User: The target is a phage protein from Enterobacterales, and the binder is a nanobody.

Target sequence: MATNYLQDGGTIDFTNTGKESLKAGAVVMVGDLAGVAHDDILPGMTGVLHTRGVFILPKAAEGVKQGQWLYFGGGTLSGKAEGNQKAGIAWSSAEAADAQVAVRLAE

Starting nanobody: EVQLVESGGGLVQPGGSLRLSCAASGRTSSIIFMAWYRQAPGKGRELVAGITSNGFKIYADSVKGRFTISRDNAKNTLYLQMNSLRPEDTAVYYCAAQDSRIAPVISVGEGFFDYWGQGTLVTVSS

Computed backbone of the complex, before any changes:
Amino acid sequence: MATNYLQDGGTIDFTNTGKESLKAGAVVMVGDLAGVAHDDILPGMTGVLHTRGVFILPKAAEGVKQGQWLYFGGGTLSGKAEGNQKAGIAWSSAEAADAQVAVRLAE
Amino acid sequence: EVQLVESGGGLVQPGGSLRLSCAASGRTSSIIFMAWYRQAPGKGRELVAGITSNGFKIYADSVKGRFTISRDNAKNTLYLQMNSLRPEDTAVYYCAAQDSRIAPVISVGEGFFDYWGQGTLVTVSS
């Protein structure tokens, strides 16, 4: 038995201190860590964020290539690092017209 | 409470085509993502293609341009059109589905798929 093991680290608890609900599937930054809300998290409530795995998430109107770093800002993922936070890697390519992209979170 | 049944597998020559079908029955109204996985002999199961309920499609790079995933909502049937088949496409192909009532997020991780079919064998050989 590992005496310093707490959990796998694939999820983290998050308290929504904002005024708006966080919807299931929303990208939430906890410091430098990108998470994806498992279910809706109402203001003042604590919910679960996934920190590991591949999720289908909102994308900016630009093409992305498999393996490209993606950054979160303004509610979407894009290749623009300036002003945005590193979130993960494109798990597969997506066209500019696609509104979503499969992303492996950068745990 | 959802059953998935694959069909359409078989033996085909390299360069040939097959169309796989997956009939879904039961409480299908909450299915938000469906996918095809495949497992070659001695290998792990891998994603081939997926489609969301709103029509967003993803493909493994190895099949992009050759395979097309689609869904007929009226028939609750998922399809995989496989063209330009190669020997390395030989595998058992599985249909899988995610139920939003169990988990409302969409992920391609195997653990997020709530229902799996029994599989259909595709053999590509000369």

Where do they meet?

Reply: On a patch of target strands and loops centred on Val54, Phe55 and Ile56. Numbering runs sequentially along each chain, without an antibody scheme. In the nanobody's CDR3, Ile106 and Val108 form backbone hydrogen bonds with that stretch, while Val105, Ser107 and Phe112 surround target Phe55. Phe33 in CDR1 and Phe56 in CDR2 both meet target Ile56.

All structures and binding effects here are computed, not measured. Each step is compared with the reference, the best design so far.

User: Binder Asn54 grazes target Gln100, and binder Phe56 lies against target Ile56, Asp98, Gln100 and Val101. Is N54I/F56S worth pursuing for binding?

Reply: No, it is predicted to bind far worse, with no reliable pose. Losing the aromatic ring is a plausible cause, but this step cannot separate the swaps.

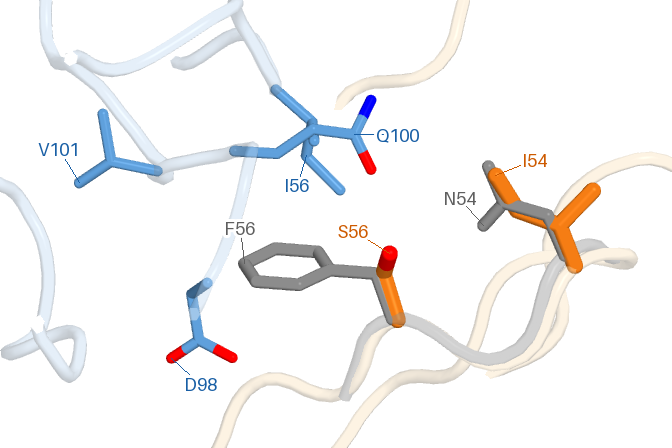
N54I/F56S laid onto the reference pose, with old side chains gray, new ones orange, and target Ile56, Asp98, Gln100 and Val101 blue. Dashes in these pictures mark polar contacts in a single prediction; some don't hold up in repeat predictions, and the text doesn't count them.

User: Gly109 in CDR3 has no steady target contact. Would G109D bind less well than the reference?

Reply: No, it is predicted to bind far better, and becomes the reference. Asp109 lightly touches target Gly53 and Val54. So little contact hardly explains the gain; replacing flexible glycine may also steady the loop.

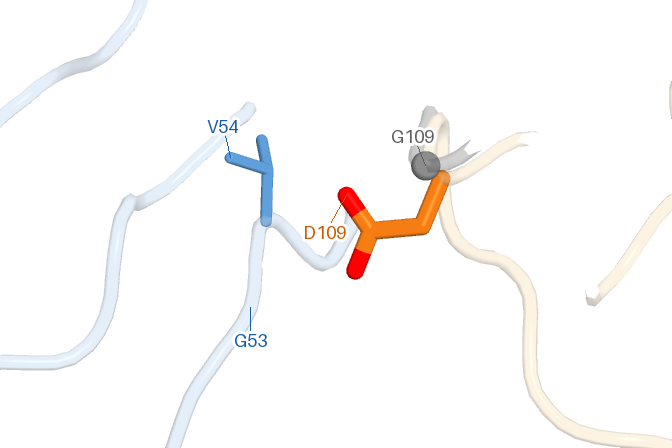
G109D beside target Gly53 and Val54.

User: Binder Phe112 rests on target His50 and Phe55. Any binding benefit from F112Q?

Reply: None. It is a large predicted liability, leaving the nanobody's placement uncertain. Flexible, polar glutamine probably cannot replace a flat ring against these aromatic residues.

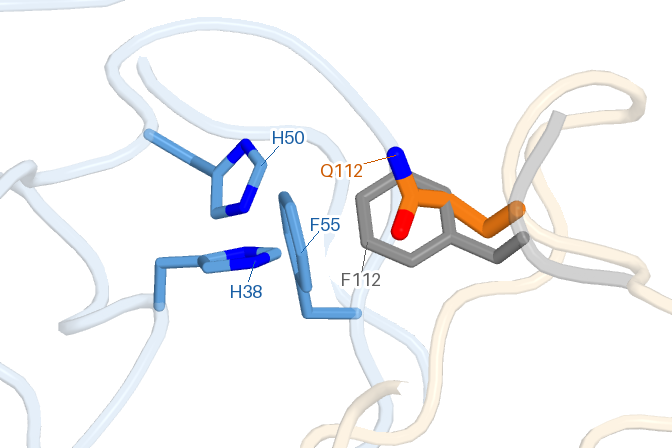
F112Q near target His38, His50 and Phe55.

User: Is F56R bad news for binding? It replaces the binder ring lying against target Ile56, Asp98, Gln100 and Val101.

Reply: Yes, very bad news in the prediction, and no dependable pose emerges. Although target Asp98 offers an opposite charge, arginine likely covers the nonpolar Ile56 and Val101 poorly.

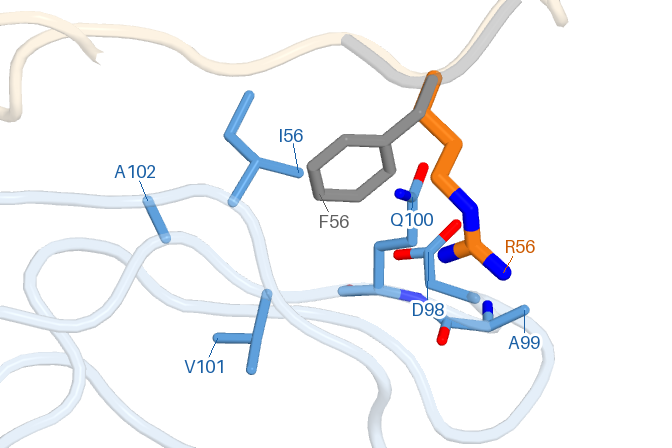
F56R laid onto the reference pose, near target Ile56, Asp98, Gln100 and Val101.

User: Binder Ser107 hydrogen-bonds to the target's Val54 backbone and touches its Phe55. Is S107R worth pursuing?

Reply: No, its modelled binding is worse. Arg107 still touches Phe55 but bonds to the backbone of target Arg52 instead. Binder Ile58 gains contact with target Ala102, binder Val108 with target Ile56, and binder Lys64 forms a salt bridge with target Glu95. However, binder Phe112 leaves target His50 and Phe55, and binder Leu47 leaves target Trp91. The long side chain seems to shift the interface, sacrificing more than it adds.

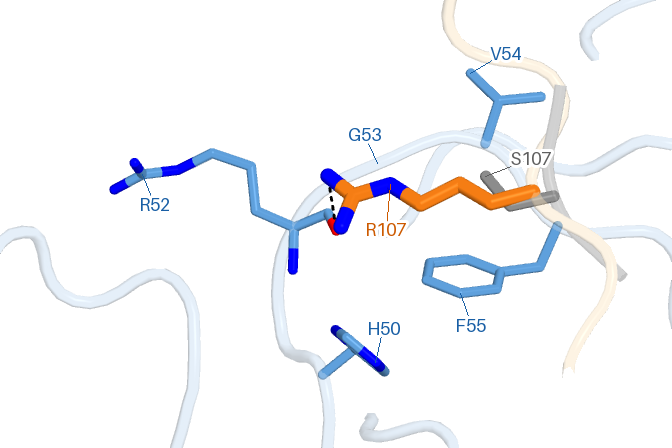
S107R near target Arg52, Val54 and Phe55.

User: Binder Val108 sits against target Val54, their backbones hydrogen-bonded. Would V108W bind less well than the reference?

Reply: Yes, far less well by prediction, without a trustworthy pose. Tryptophan's bulk may keep the backbones from pairing.

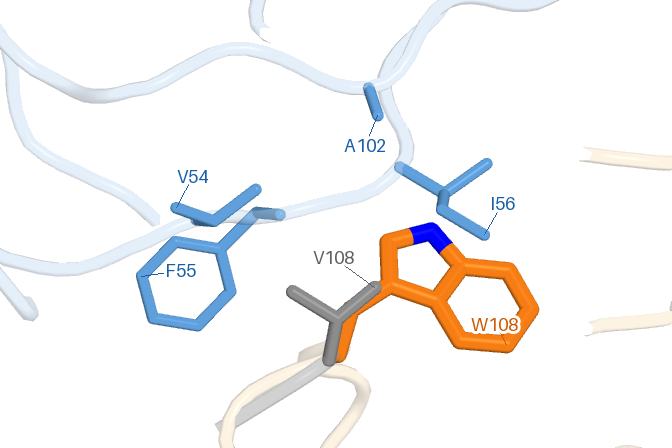
V108W laid onto the reference pose, near target Val54, Phe55, Ile56 and Ala102.

User: Any benefit from S107N, at the binder serine that meets the target's Val54 backbone and Phe55?

Reply: None. Predicted binding falls sharply, and the pose is unresolved. Asparagine can hydrogen-bond too, so serine's small size and short reach probably matter.

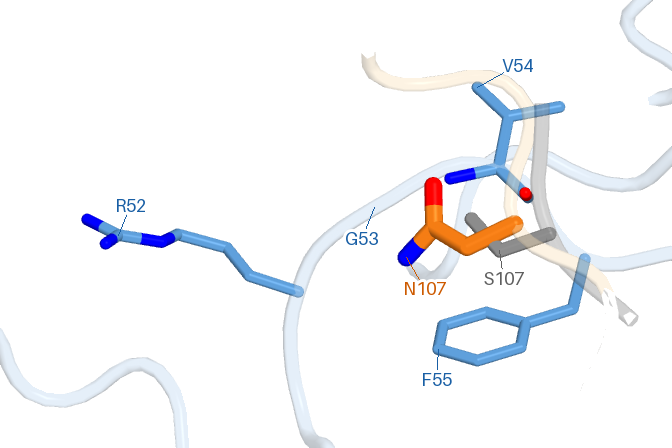
S107N near target Gly53, Val54 and Phe55.

User: Binder Ile106 meets target Ile56 through both packing and backbone bonding. Is I106L bad news?

Reply: Yes, binding is expected to weaken. Leu106 keeps both interactions, and binder Ile58 also reaches target Ile56, so the contacts don't explain the decline. Isoleucine branches closer to the backbone, which may better suit an extended strand.

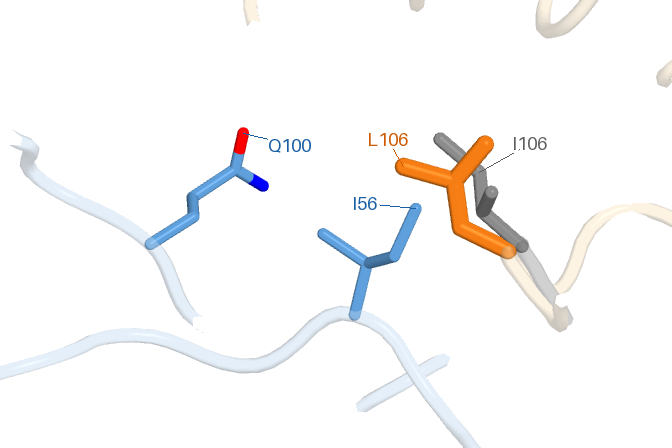
I106L beside target Ile56 and Gln100.

User: F56H puts a different ring where binder Phe56 meets target Ile56, Asp98, Gln100 and Val101. Is it worth pursuing?

Reply: No, computed binding is far worse, with no settled pose. Histidine is smaller and more polar, suggesting that this patch needs a hydrophobic face.

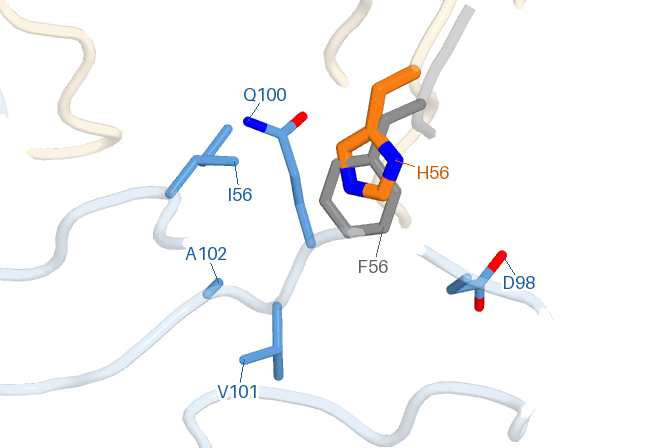
F56H near target Ile56, Asp98, Gln100 and Val101.

User: Binder Phe56 and Ile106 both press against target Ile56. Would F56S/I106F bind less well than the reference?

Reply: Yes, much less well in the model, which cannot place it reliably. Serine may uncover the patch while phenylalanine crowds the paired strand, but their separate effects are unknown.

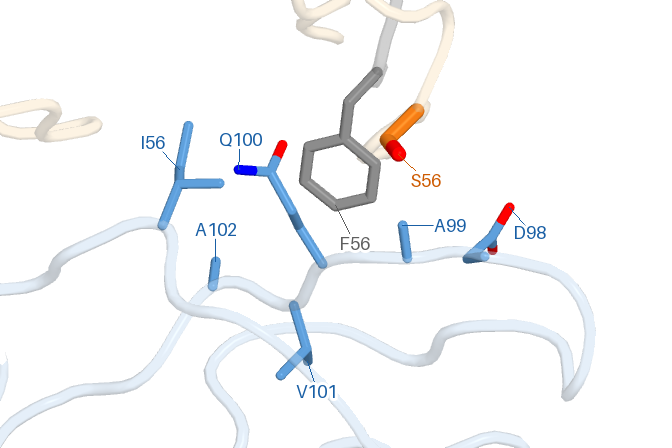
The F56S swap near target Ile56, Asp98, Gln100 and Val101.

User: Any benefit from I106W, where the binder's isoleucine pairs with target Ile56?

Reply: None. It is a severe predicted liability and yields no convincing pose. The double ring may be the wrong shape beside the paired backbones.

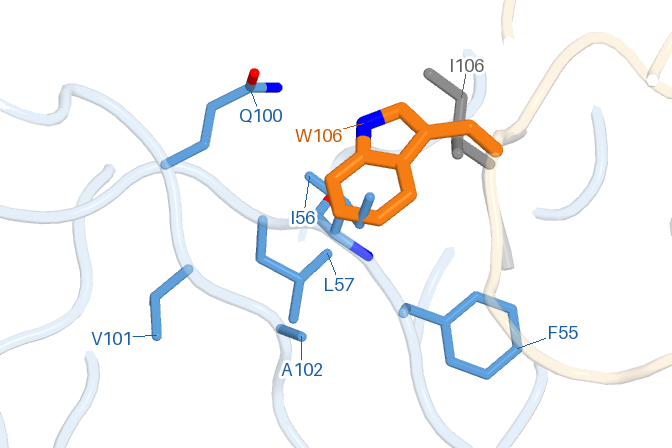
I106W laid onto the reference pose, near target Phe55, Ile56 and Gln100.

User: Is F112Y bad news? It adds a hydroxyl to the binder ring touching target His50 and Phe55.

Reply: Yes, predicted binding is far worse. Tyr112 keeps both contacts and adds a hydrogen bond to His50, while binder Val105 loses target Gly25. These changes hardly explain so large a drop, though removing water from the hydroxyl may cost more than its bond returns.

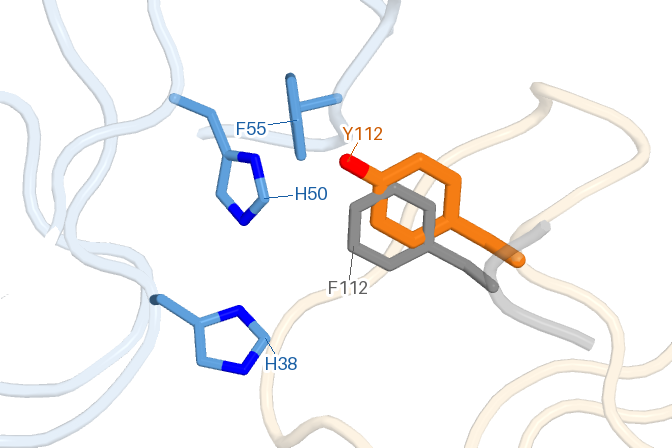
F112Y near target His38, His50 and Phe55.

User: Binder Phe33 leans on target Ile56, and Ile58 in CDR2 skims target Trp91, Ser92 and Ala102. Is F33V/I58W worth pursuing?

Reply: No, it is expected to bind far worse, and its position is uncertain. Lost packing at 33, crowding at 58, or both could be responsible.

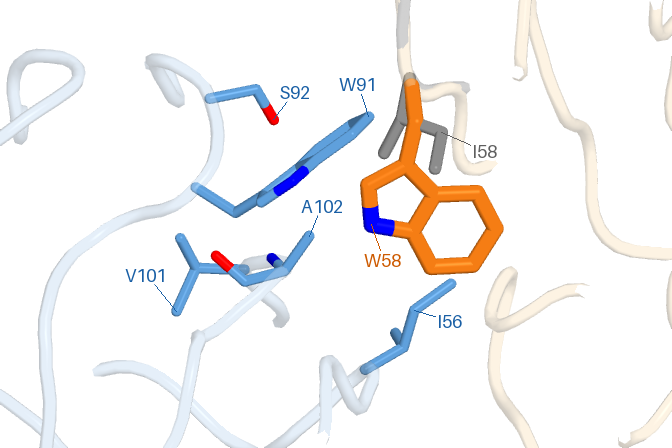
The I58W swap laid onto the reference pose, near target Trp91, Ser92 and Ala102.

User: Binder Val105 touches target Gly25, His38 and Phe55, while binder Ser107 meets the target's Val54 backbone and Phe55. Would V105P/S107D bind less well?

Reply: Yes, far less well by prediction, with no clear pose. Proline may distort the loop, and aspartate may bury a charge; neither is tested alone.

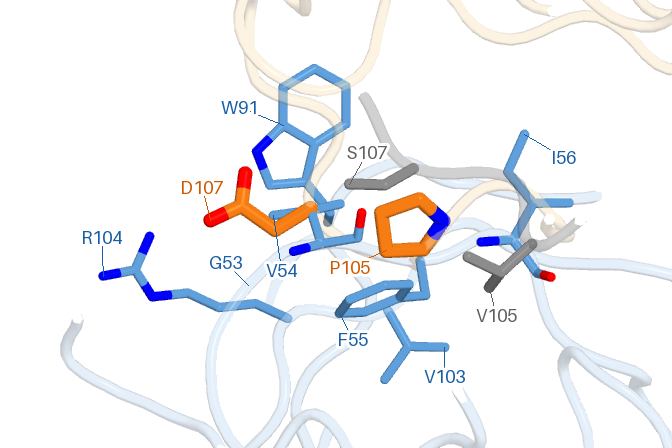
V105P/S107D laid onto the reference pose, near target Val54, Phe55 and Ile56.

User: Binder Ser107 and Phe112 share target Phe55, and also meet target Val54 and His50, respectively. Any benefit from S107R/F112A?

Reply: None. The pair is a major computed liability, lacking a credible pose. It fares worse than S107R alone, suggesting that the ring still matters alongside arginine.

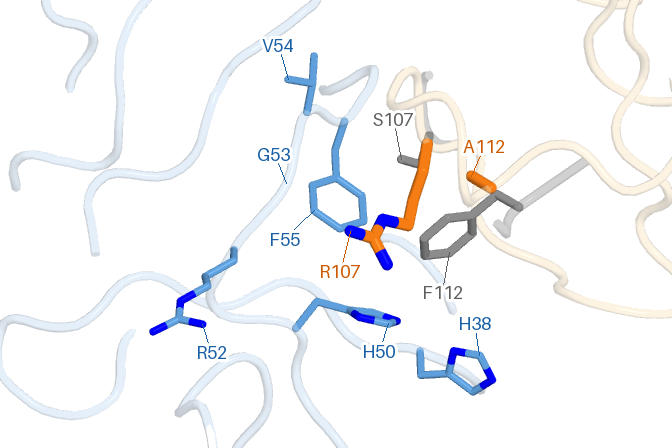
S107R/F112A near target His50, Val54 and Phe55.

User: Is I58V bad news, shortening the binder side chain that skims target Trp91, Ser92 and Ala102?

Reply: No, it's good news: predicted binding improves, and I58V joins G109D in the reference. Val58 keeps those light contacts and also brushes target Ile56. The smaller side chain may let the surfaces settle together more easily.

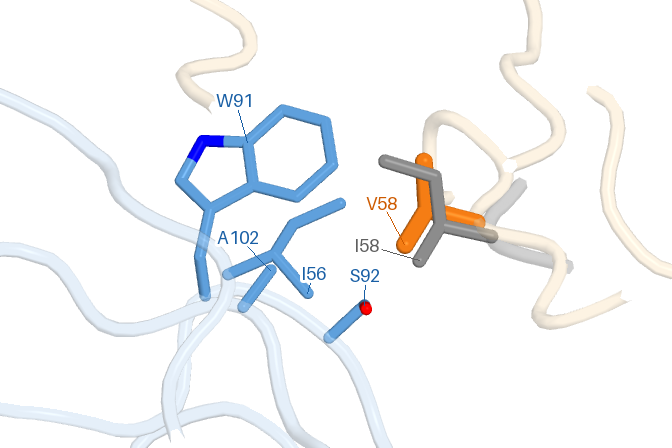
I58V near target Ile56, Trp91, Ser92 and Ala102.

User: F112T replaces the binder ring resting on target His50 and Phe55. Is it worth pursuing?

Reply: No, modelled binding is much worse, and no reliable arrangement appears. Threonine is probably too short and polar to span those residues.

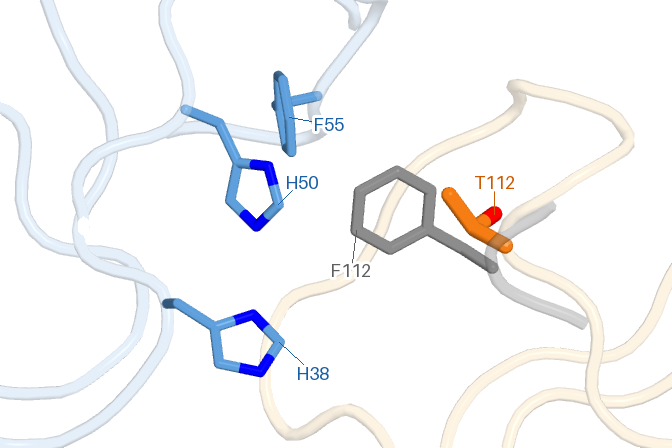
F112T near target His38, His50 and Phe55.

User: In CDR3, Ala103 grazes target His38, and Val108 pairs with target Val54. Would A103T/V108I bind less well than the reference?

Reply: No, it is predicted to bind better, and both swaps enter the reference. Thr103 has no steady target contact. Ile108 keeps the backbone bond and packing with Val54 and also reaches target Trp91. That added nonpolar contact could explain the gain, but neither swap is isolated.

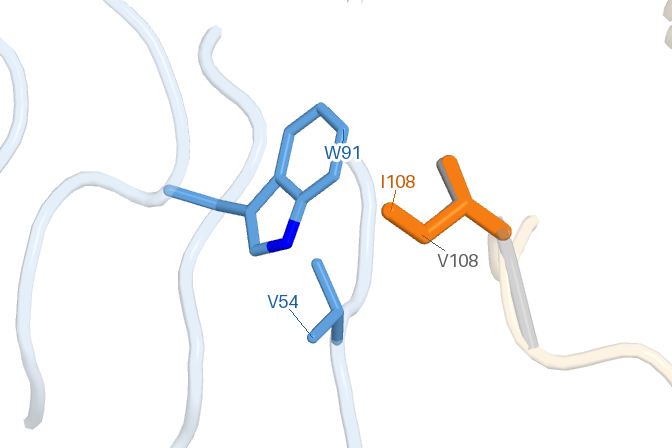
The V108I swap beside target Val54 and Trp91.

User: Binder Ile106 still pairs with target Ile56. Any benefit from I106W on this reference?

Reply: None. It is again a large predicted liability. Here Trp106 keeps the backbone bond and packing with Ile56 and adds target Gln100, while binder Val105 gains target Ala24. The contacts don't explain the loss; accommodating the ring may strain the loop.

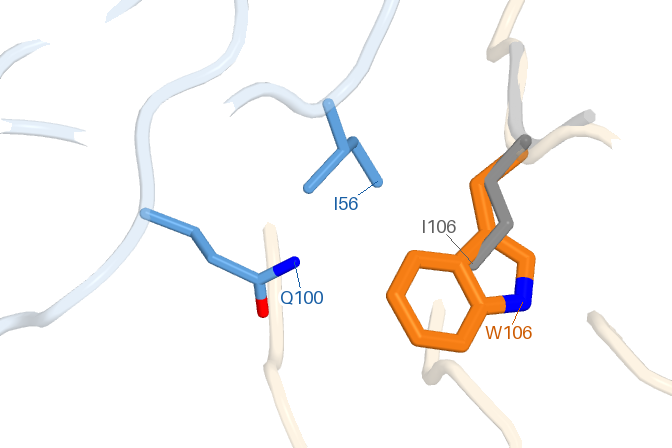
I106W beside target Ile56 and Gln100.

User: Which design comes out best overall?

Reply: The one carrying I58V/A103T/V108I/G109D, which is predicted to bind far better than the start.

Final nanobody: EVQLVESGGGLVQPGGSLRLSCAASGRTSSIIFMAWYRQAPGKGRELVAGITSNGFKVYADSVKGRFTISRDNAKNTLYLQMNSLRPEDTAVYYCAAQDSRITPVISIDEGFFDYWGQGTLVTVSS

In its confidently modelled interface, binder Asp109 touches target Gly53 and hydrogen-bonds to the target's Val54 backbone. Binder Leu47, Val58 and Ile108 gather around target Trp91. Binder Pro104 meets target Ala24 and Asp39, and framework Asp61 meets target Gln66.

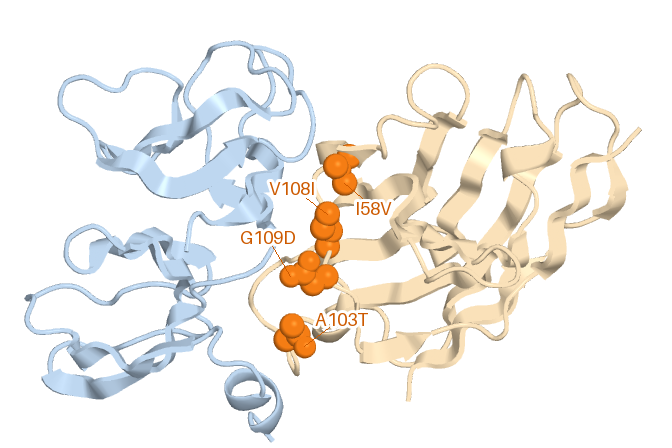
The final complex, with the target pale blue, the binder pale orange, and side chains that differ from the start as orange spheres.

User: What does this target want from a binder?

Reply: The predictions favor a CDR3 that pairs with the target's Val54 to Ile56 strand, using isoleucine at 106, small serine at 107, isoleucine or valine at 108, and aspartate over glycine at 109. They favor phenylalanine at binder 56, against target Ile56 and Val101, and at binder 112, against target His50 and Phe55. Compact valine suits binder 58, beside target Trp91. Binder Phe33 and Val105 add nonpolar packing, though their individual importance is untested.

They disfavor polar replacements for Phe56 or Phe112, even tyrosine at 112, along with longer side chains at 107 and tryptophan at 106 or 108. Extra contacts alone do not ensure better predicted binding; a close fit around the paired strand appears to matter more.